# Side chains at the interface of a minibinder and Rpo8

The starting design is a 67-residue minibinder that lays its N-terminal loop and its third helix against Rpo8, a subunit of the DNA-directed RNA polymerase of Metallosphaera.

Target sequence: MLSSYSFSEMCKIDSIKKGELRDLLIVAVRCQDTEFNLDMISSLNMFKDGENVNVILSKERPDFTEKDFCAHGYVVTQKKKGDGTFVTIISFFGPLLRISSKDDFLKRAGLNVMDHVYFCVRKSE

Starting binder sequence: QIVFFPDFTEKELEKIKEKLKKADPKRQRELIREFIKEQFKKAGIKDPTAFRVYVKLFARRVLPEVN

Modelled complex:
Amino acid sequence: MLSSYSFSEMCKIDSIKKGELRDLLIVAVRCQDTEFNLDMISSLNMFKDGENVNVILSKERPDFTEKDFCAHGYVVTQKKKGDGTFVTIISFFGPLLRISSKDDFLKRAGLNVMDHVYFCVRKSE
Amino acid sequence: QIVFFPDFTEKELEKIKEKLKKADPKRQRELIREFIKEQFKKAGIKDPTAFRVYVKLFARRVLPEVN
């Protein structure tokens, strides 16, 4: 039980903005020291600006309900930018998740490039 | 409340990739649509727009790996 999640935090939906493609949104989720930017097909979006959510990354398929938006994907890459920020990219075989942090996120989460992961955003009530 | 969940194993992914490697572009499109349709069916998603968008995104991300 103790090692089932690579990441688990209470976070907040910071913004929902139109992306580069028609019918695609970018859902920004702010966590304590990490920010997630999730590609969301607009017609599937279930989130609102300002909502409290749980963000989960897990190597194992998690339990989920209709309060969850979940996806299976894999770690594509992690790059360190010139300002020292790390950007980690996870792909859900279409949509992307961009993770921004000041630290090496993959090391913190115990993940490696090409690892398969499950990502969930769960509505708090 | 929609759960969008590509729910396939690594074995299922390898199988579709192997089929895509052996197929011409027209057949690749058919295989991708069939695969995504099954994933949407498992998730209970009945959204034609989301289906078409996801098929397009999936093809753009997966086909370079197999071609």

All structures and outcomes here are computed predictions, and none has been checked by experiment.

The binder's N-terminal loop runs along the target's strands, with Phe4 against target Leu44 and Phe69, Phe5 against target Arg61, Cys70, Ala71 and Tyr118, and Asp7 in a salt bridge with target Arg61. On helix 3, binder Ala50, Val53 and Tyr54 gather around target Ile41, while Tyr54, Leu57, Phe58 and the binder's own Arg61 meet the target loop from Phe92 to Pro95. Just before that helix, binder Asp47 hydrogen-bonds to target Ser43.

Each mutant carries one mutation in the binder and is compared with the running best, which at first is the starting design.

## Helix 3, its approach and the N-terminal loop

Leu57Asp, in helix 3, is predicted to destabilize the complex. The leucine rests in a largely nonpolar patch formed by target Leu21, Leu24, Gly94 and Pro95. With aspartate, the binder cannot be placed reliably, so there are no new contacts to interpret. A likely reason is that a carboxylate must shed water to enter this patch and finds no countercharge there.

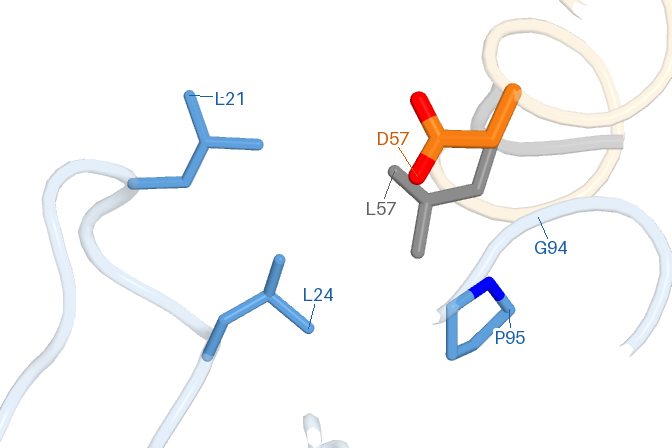
Leu57Asp is shown with the old side chain in gray, the new one in orange, and target Leu21, Leu24, Gly94 and Pro95 in blue. Here and below, any dashes link polar atoms that lie close in one sampled model; the description keeps to bonds found in a majority of the models.

Gln1Arg, at the tip of the N-terminal loop, is expected to leave affinity about the same. Glutamine lies against target Glu66, whereas arginine only grazes Glu66, Leu44 and Met46 and forms no salt bridge despite its charge. Nearby, binder Pro6 gains a backbone hydrogen bond with target His72 and binder Phe5 loses touch with target Ala71, among other shifts that bring no net benefit. Gln1 stays.

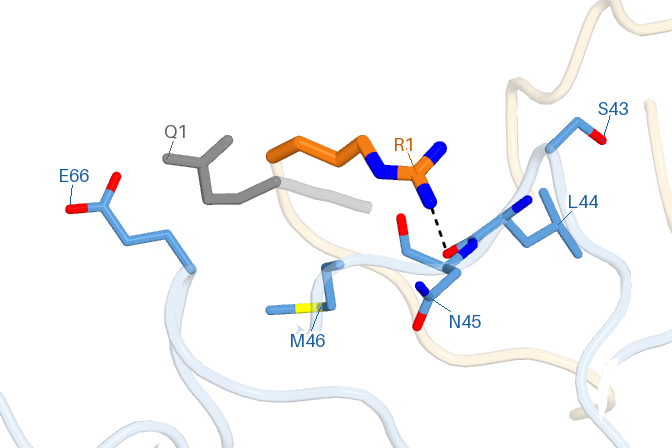
Gln1Arg is shown with target Leu44, Met46 and Glu66.

Asp47Thr, in the loop leading into helix 3, is expected to hurt badly. Aspartate hydrogen-bonds to target Ser43, and the threonine mutant has no dependable bound arrangement. Threonine can form hydrogen bonds too, but its neutral, branched side chain may be a poor substitute for the charge and geometry of a carboxylate.

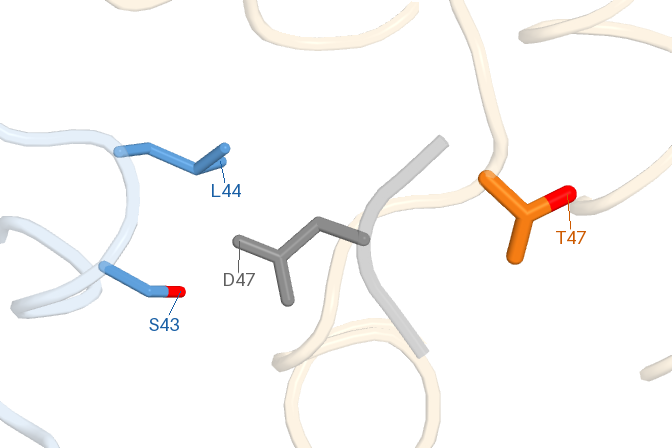
Asp47Thr is overlaid on the earlier design's pose, beside target Ser43 and Leu44.

Pro6Leu, in the N-terminal loop, makes little predicted difference. Proline sits against target Ala71, while leucine merely brushes target His72, and neighboring binder Asp7 picks up a hydrogen bond to target Tyr118. The rigid proline ring seems dispensable here, but leucine offers no advantage and is not kept.

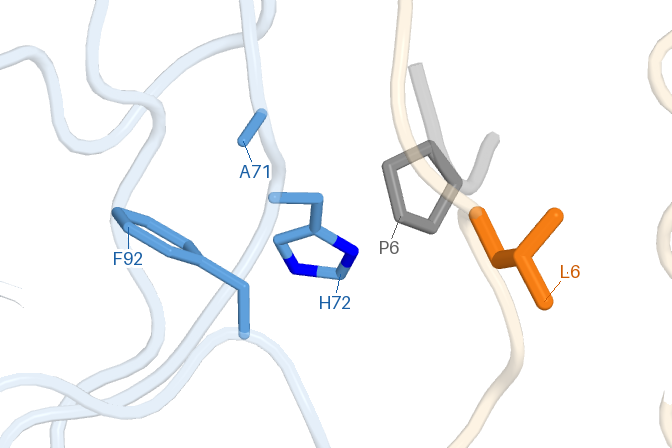
Pro6Leu appears alongside target Ala71, His72 and Phe92.

Leu57Asn is expected to reduce affinity. The leucine's fit among target Leu21, Leu24, Gly94 and Pro95 again gives way to an uncertain placement of the binder. Asparagine is neutral, so charge alone is unlikely to explain the aspartate result. What both mutants give up is a nonpolar side chain facing a nonpolar surface.

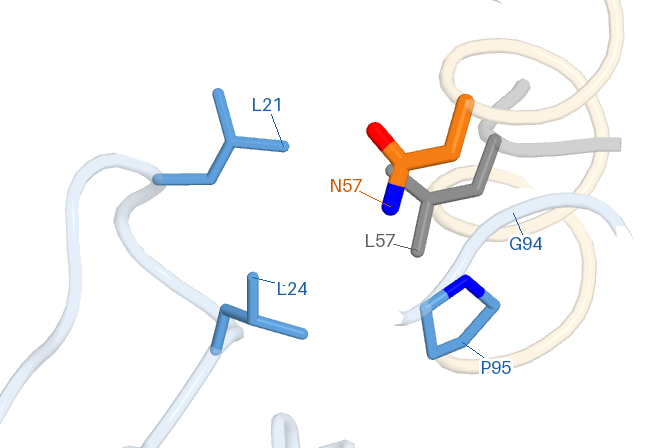
Leu57Asn is drawn with target Leu21, Leu24, Gly94 and Pro95.

Ala50Glu, early in helix 3, is predicted to destabilize the complex severely. The alanine methyl group tucks against target Ile41 and Leu44, and no trustworthy pose emerges with glutamate. A long, charged side chain probably suits neither the space nor the chemistry where the helix comes this close to hydrophobic residues.

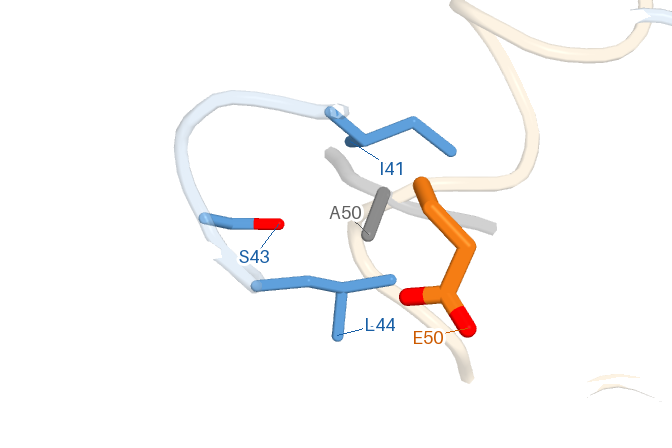
Ala50Glu is shown next to target Ile41, Ser43 and Leu44.

With Tyr54Trp, one turn along the helix, predicted affinity is essentially unchanged. Tyrosine contacts target Ile41 and Pro95 and hydrogen-bonds to the backbone of target Phe92. Tryptophan preserves these interactions, adds packing against target Phe92 and Phe93, and also bonds to the Phe93 backbone. However, binder Arg61 loses its hold on target Gly94, which may cancel the gain. The running best keeps Tyr54.

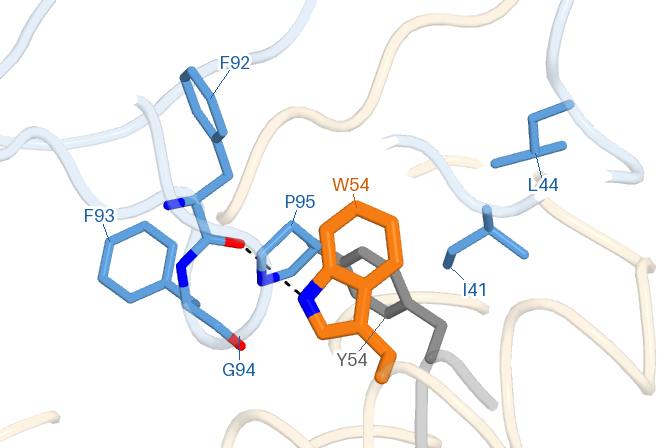
Tyr54Trp is shown among target Ile41, Phe92, Phe93 and Pro95.

## The N-terminal loop along the target strand

Ile2Asn is expected to enhance affinity, and this mutant becomes the running best. Isoleucine makes only glancing contact with target Leu44, Met46 and Asp68, and asparagine is just as lightly engaged with a different set, Phe64, Glu66 and Cys70. Elsewhere, binder Phe4 reaches target Met46, binder Arg60 reaches target Leu21, and binder Arg61 trades target Gly94 and Leu96 for Val76. The contacts at position 2 do not explain the gain on their own, though the change of neighbors suggests that the loop settles differently.

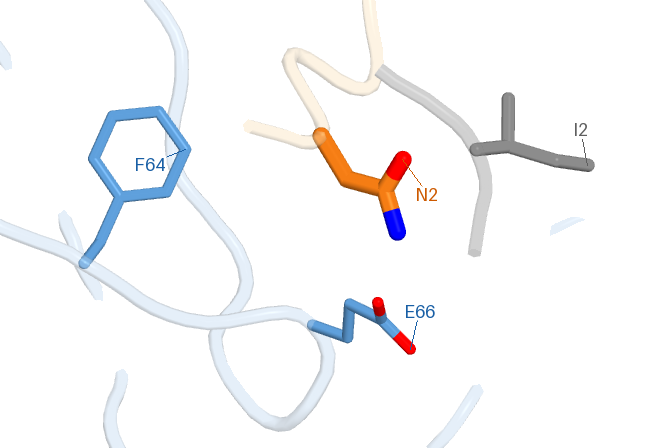
Ile2Asn is shown near target Phe64 and Glu66, with the old binder superimposed on the new pose.

Phe5Leu is predicted to stabilize the complex greatly, and it joins Asn2 in the running best. In the Asn2 design, Phe5 lies against target Phe69, Ala71, Phe92 and Pro95, a different setting from the one it has at the start. Leucine keeps Phe69 and Ala71 and forms a backbone hydrogen bond with target Cys70. Backbone bonds also appear between binder Val3 and target Asp68 and between binder Gln1 and target Glu66, while binder Phe4 leaves target Met46 and Phe69.

Backbone bonds at alternating residues are the pattern of one strand pairing with another. The smaller side chain plausibly lets the loop draw close enough to pair with the target strand while still covering its hydrophobic surface.

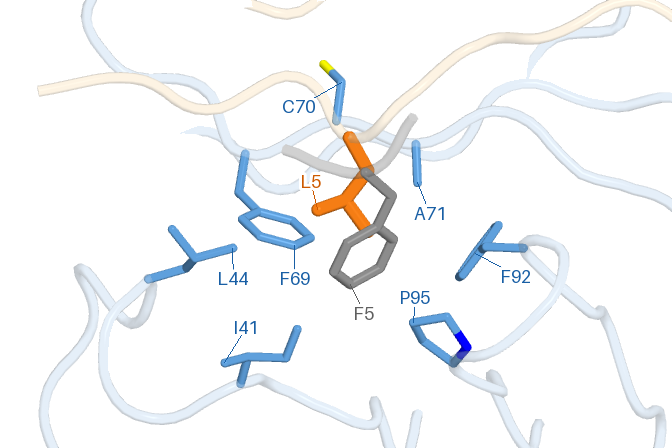
Phe5Leu is drawn with target Phe69, Cys70, Ala71, Phe92 and Pro95.

Val3Leu is expected to reduce affinity sharply. Valine rests on target Phe69, with its backbone bonded to target Asp68 and Cys70. Leucine lacks those bonds and lies instead against target Arg61, Phe64, Cys70 and Tyr118. Binder Gln1 also loses its backbone bond to target Glu66, and binder Phe4 returns to target Met46 and Phe69. One extra carbon thus appears to upset the alignment of the whole segment. Valine branches at its beta carbon and favors an extended backbone, which may be why it suits this position.

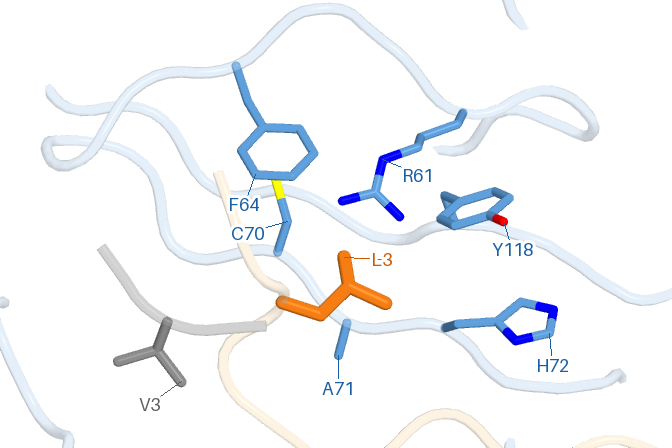
Val3Leu is shown with target Arg61, Phe64, Cys70 and Tyr118, with the old binder superimposed on the new pose.

## Around target Phe93 and Arg61

Phe58Trp, in helix 3, is expected neither to help nor to hurt. Phenylalanine leans on target Phe93, whereas tryptophan hydrogen-bonds to that residue's backbone. Among the accompanying changes, binder Arg61 gains a salt bridge with target Glu20, but binder Asp7 loses its bridge to target Arg61 and binder Tyr54 its bond to target Phe92. The exchanges seem to balance, and Phe58 is retained.

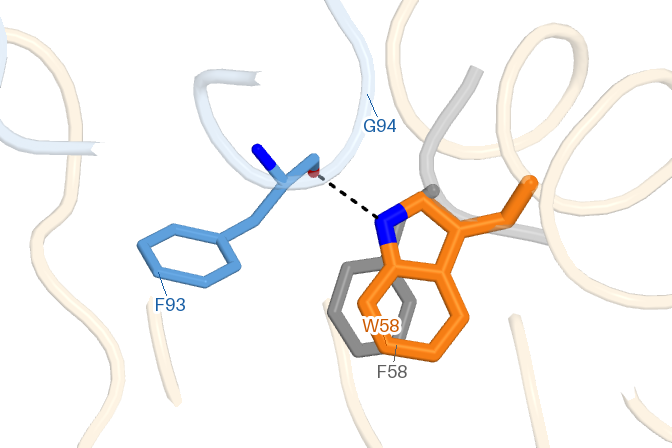
Phe58Trp appears beside target Phe93 and Gly94.

Asp7Glu, in the N-terminal loop, is expected to help and is carried into the running best. Aspartate forms a salt bridge with target Arg61 and hydrogen-bonds to target His72 and Tyr118. Glutamate keeps the links to Arg61 and Tyr118 but leaves His72, and binder Glu10 loses contact with target His116. The longer side chain may reach its remaining partners with less strain, although the contacts alone do not account for the improvement.

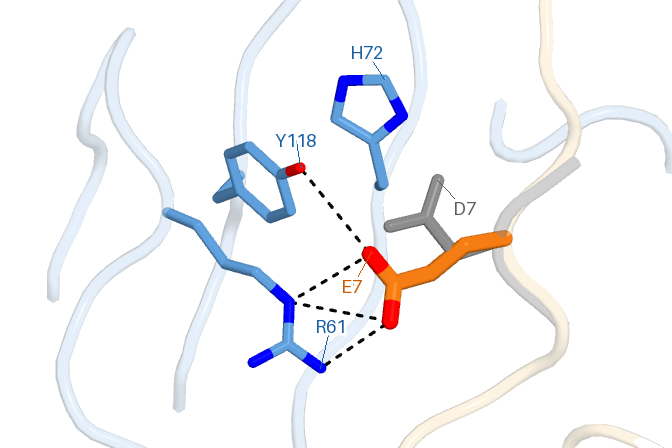
Asp7Glu is shown with target Arg61, His72 and Tyr118.

Val3Glu is predicted to be strongly destabilizing. Glutamate makes a salt bridge with target Arg61, but valine's packing against target Phe69 and its backbone bonds to Asp68 and Cys70 are gone. So is the backbone bond from binder Gln1 to target Glu66. As with leucine at this position, the strand pairing comes apart, and a new charge pair apparently cannot make up for it.

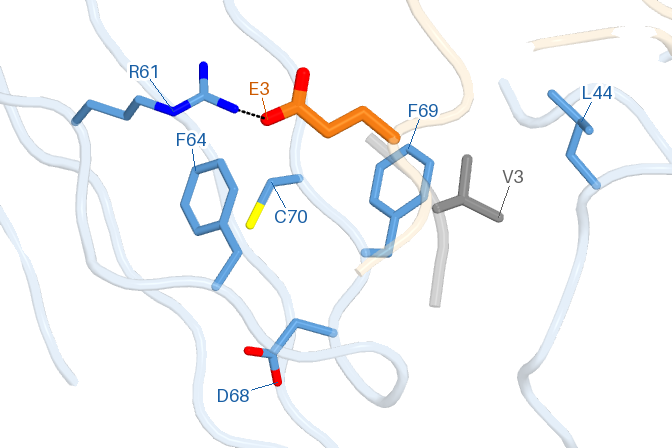
Val3Glu is drawn with target Arg61, Asp68, Phe69 and Cys70.

## The target's Ser43 region and the face under helix 3

Asp47Leu is expected to reduce affinity. In the running best, aspartate hydrogen-bonds to target Ser43 and touches Leu44. Leucine still meets Ser43, but its side chain cannot form a hydrogen bond. Contacts also slip along helix 3, where binder Thr49 leaves target Ser43 and binder Ala50 leaves target Ile41. Together with the threonine mutant, this suggests that the carboxylate helps seat the start of the helix.

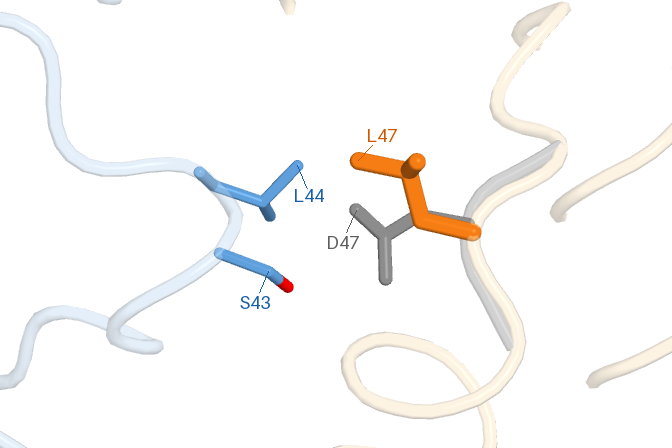
Asp47Leu is shown beside target Ser43 and Leu44.

Gln1Asn has no appreciable effect on the predicted stability of the complex. Glutamine contacts target Met46 and shares a backbone bond with target Glu66, while the shorter asparagine only skims both. Given the similar outcome with arginine, the first residue seems to contribute little, as is common at a chain end. Gln1 remains in place.

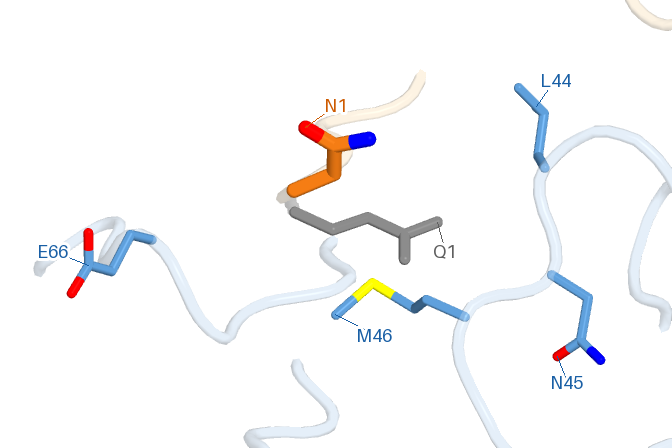
Gln1Asn appears with target Leu44, Asn45, Met46 and Glu66.

Ala50Ser is expected to hurt. Serine touches target Ile41 and Leu44 just as alanine does, so a change of partners is not the explanation. Its hydroxyl probably pays a cost for sitting against hydrocarbon with no hydrogen bond to the target. An aversion to polar groups at this spot would fit the glutamate result as well.

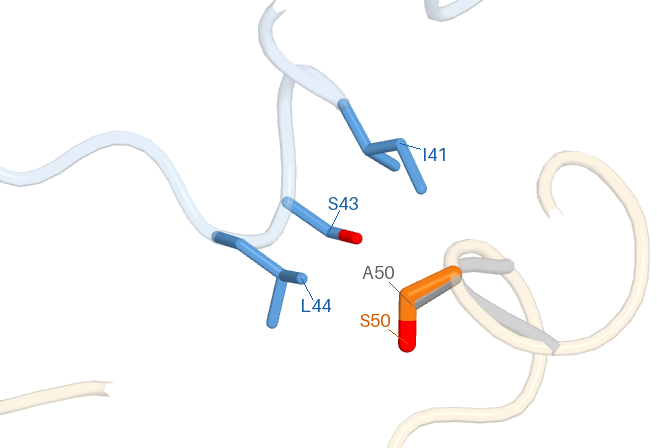
Ala50Ser is drawn next to target Ile41, Ser43 and Leu44.

Leu57Trp is predicted to destabilize the complex greatly. Tryptophan retains leucine's contacts with target Leu24, Gly94 and Pro95 but exchanges Leu21 for Ile41. Around it, binder Tyr54 loses its bond to the target Phe92 backbone, binder Phe58 comes off target Phe93, and binder Arg61 no longer packs against target Gly94. The bulky ring likely displaces its helical neighbors from the target loop. Taken with the aspartate and asparagine mutants, this points to a site that selects for size as well as nonpolar character.

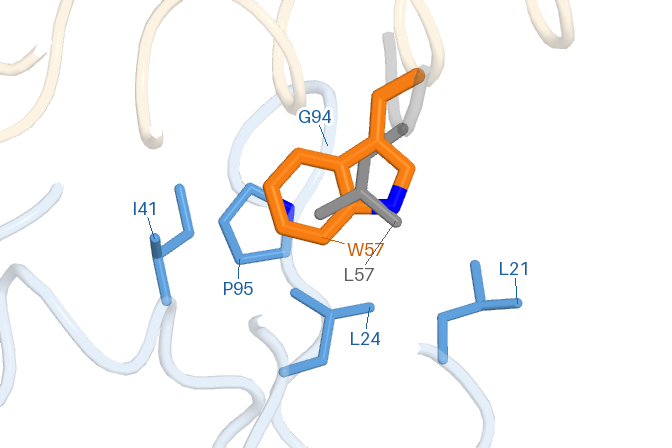
Leu57Trp is shown among target Leu21, Leu24, Ile41, Gly94 and Pro95.

## The interface as a whole

The best design of the series combines Ile2Asn, Phe5Leu and Asp7Glu, all in the N-terminal loop. Its interface is modelled with confidence, and it is predicted to form a much more stable complex than the starting design.

Final binder sequence: QNVFLPEFTEKELEKIKEKLKKADPKRQRELIREFIKEQFKKAGIKDPTAFRVYVKLFARRVLPEVN

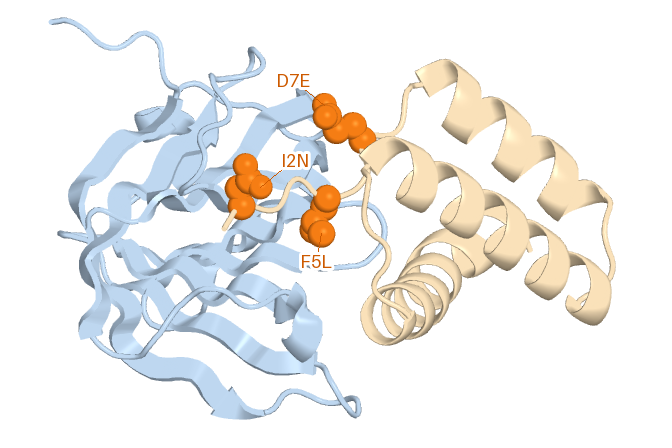
The whole final complex is shown with the target in pale blue, the binder in pale orange, and the side chains from Ile2Asn, Phe5Leu and Asp7Glu as orange spheres.

The predictions favor a binder that holds Rpo8 in two ways. The first is an extended N-terminal segment whose backbone pairs with target Glu66, Asp68 and Cys70. This segment does best with valine at binder position 3 and leucine at position 5, both against target Phe69, while binder Phe4 lies among target Arg61, Phe64, Cys70, Ala71 and Tyr118. Asparagine is preferred to isoleucine at position 2, and glutamate to aspartate at position 7, where it meets target Arg61 and Tyr118.

The second is a closely fitted helix 3. The favored binder residues are aspartate at 47 to bond with target Ser43, a small nonpolar alanine at 50 against target Ile41 and Leu44, and a medium-sized leucine at 57 among target Leu21, Leu24, Gly94 and Pro95. Aromatic residues at 54 and 58 cover the target loop around Phe93, and either position accepts tryptophan without predicted gain. In the final model, binder Arg52 and Arg60 also form salt bridges with target Asp23 and Glu20, respectively, though no mutant tests their value.

Binder positions 1 and 6 tolerate the substitutions tried. The predictions argue against polar or charged side chains at 50 and 57, a bulky ring at 57, loss of the carboxylate at 47, and replacements at 3 that disturb the backbone pairing, even one as mild as leucine for valine.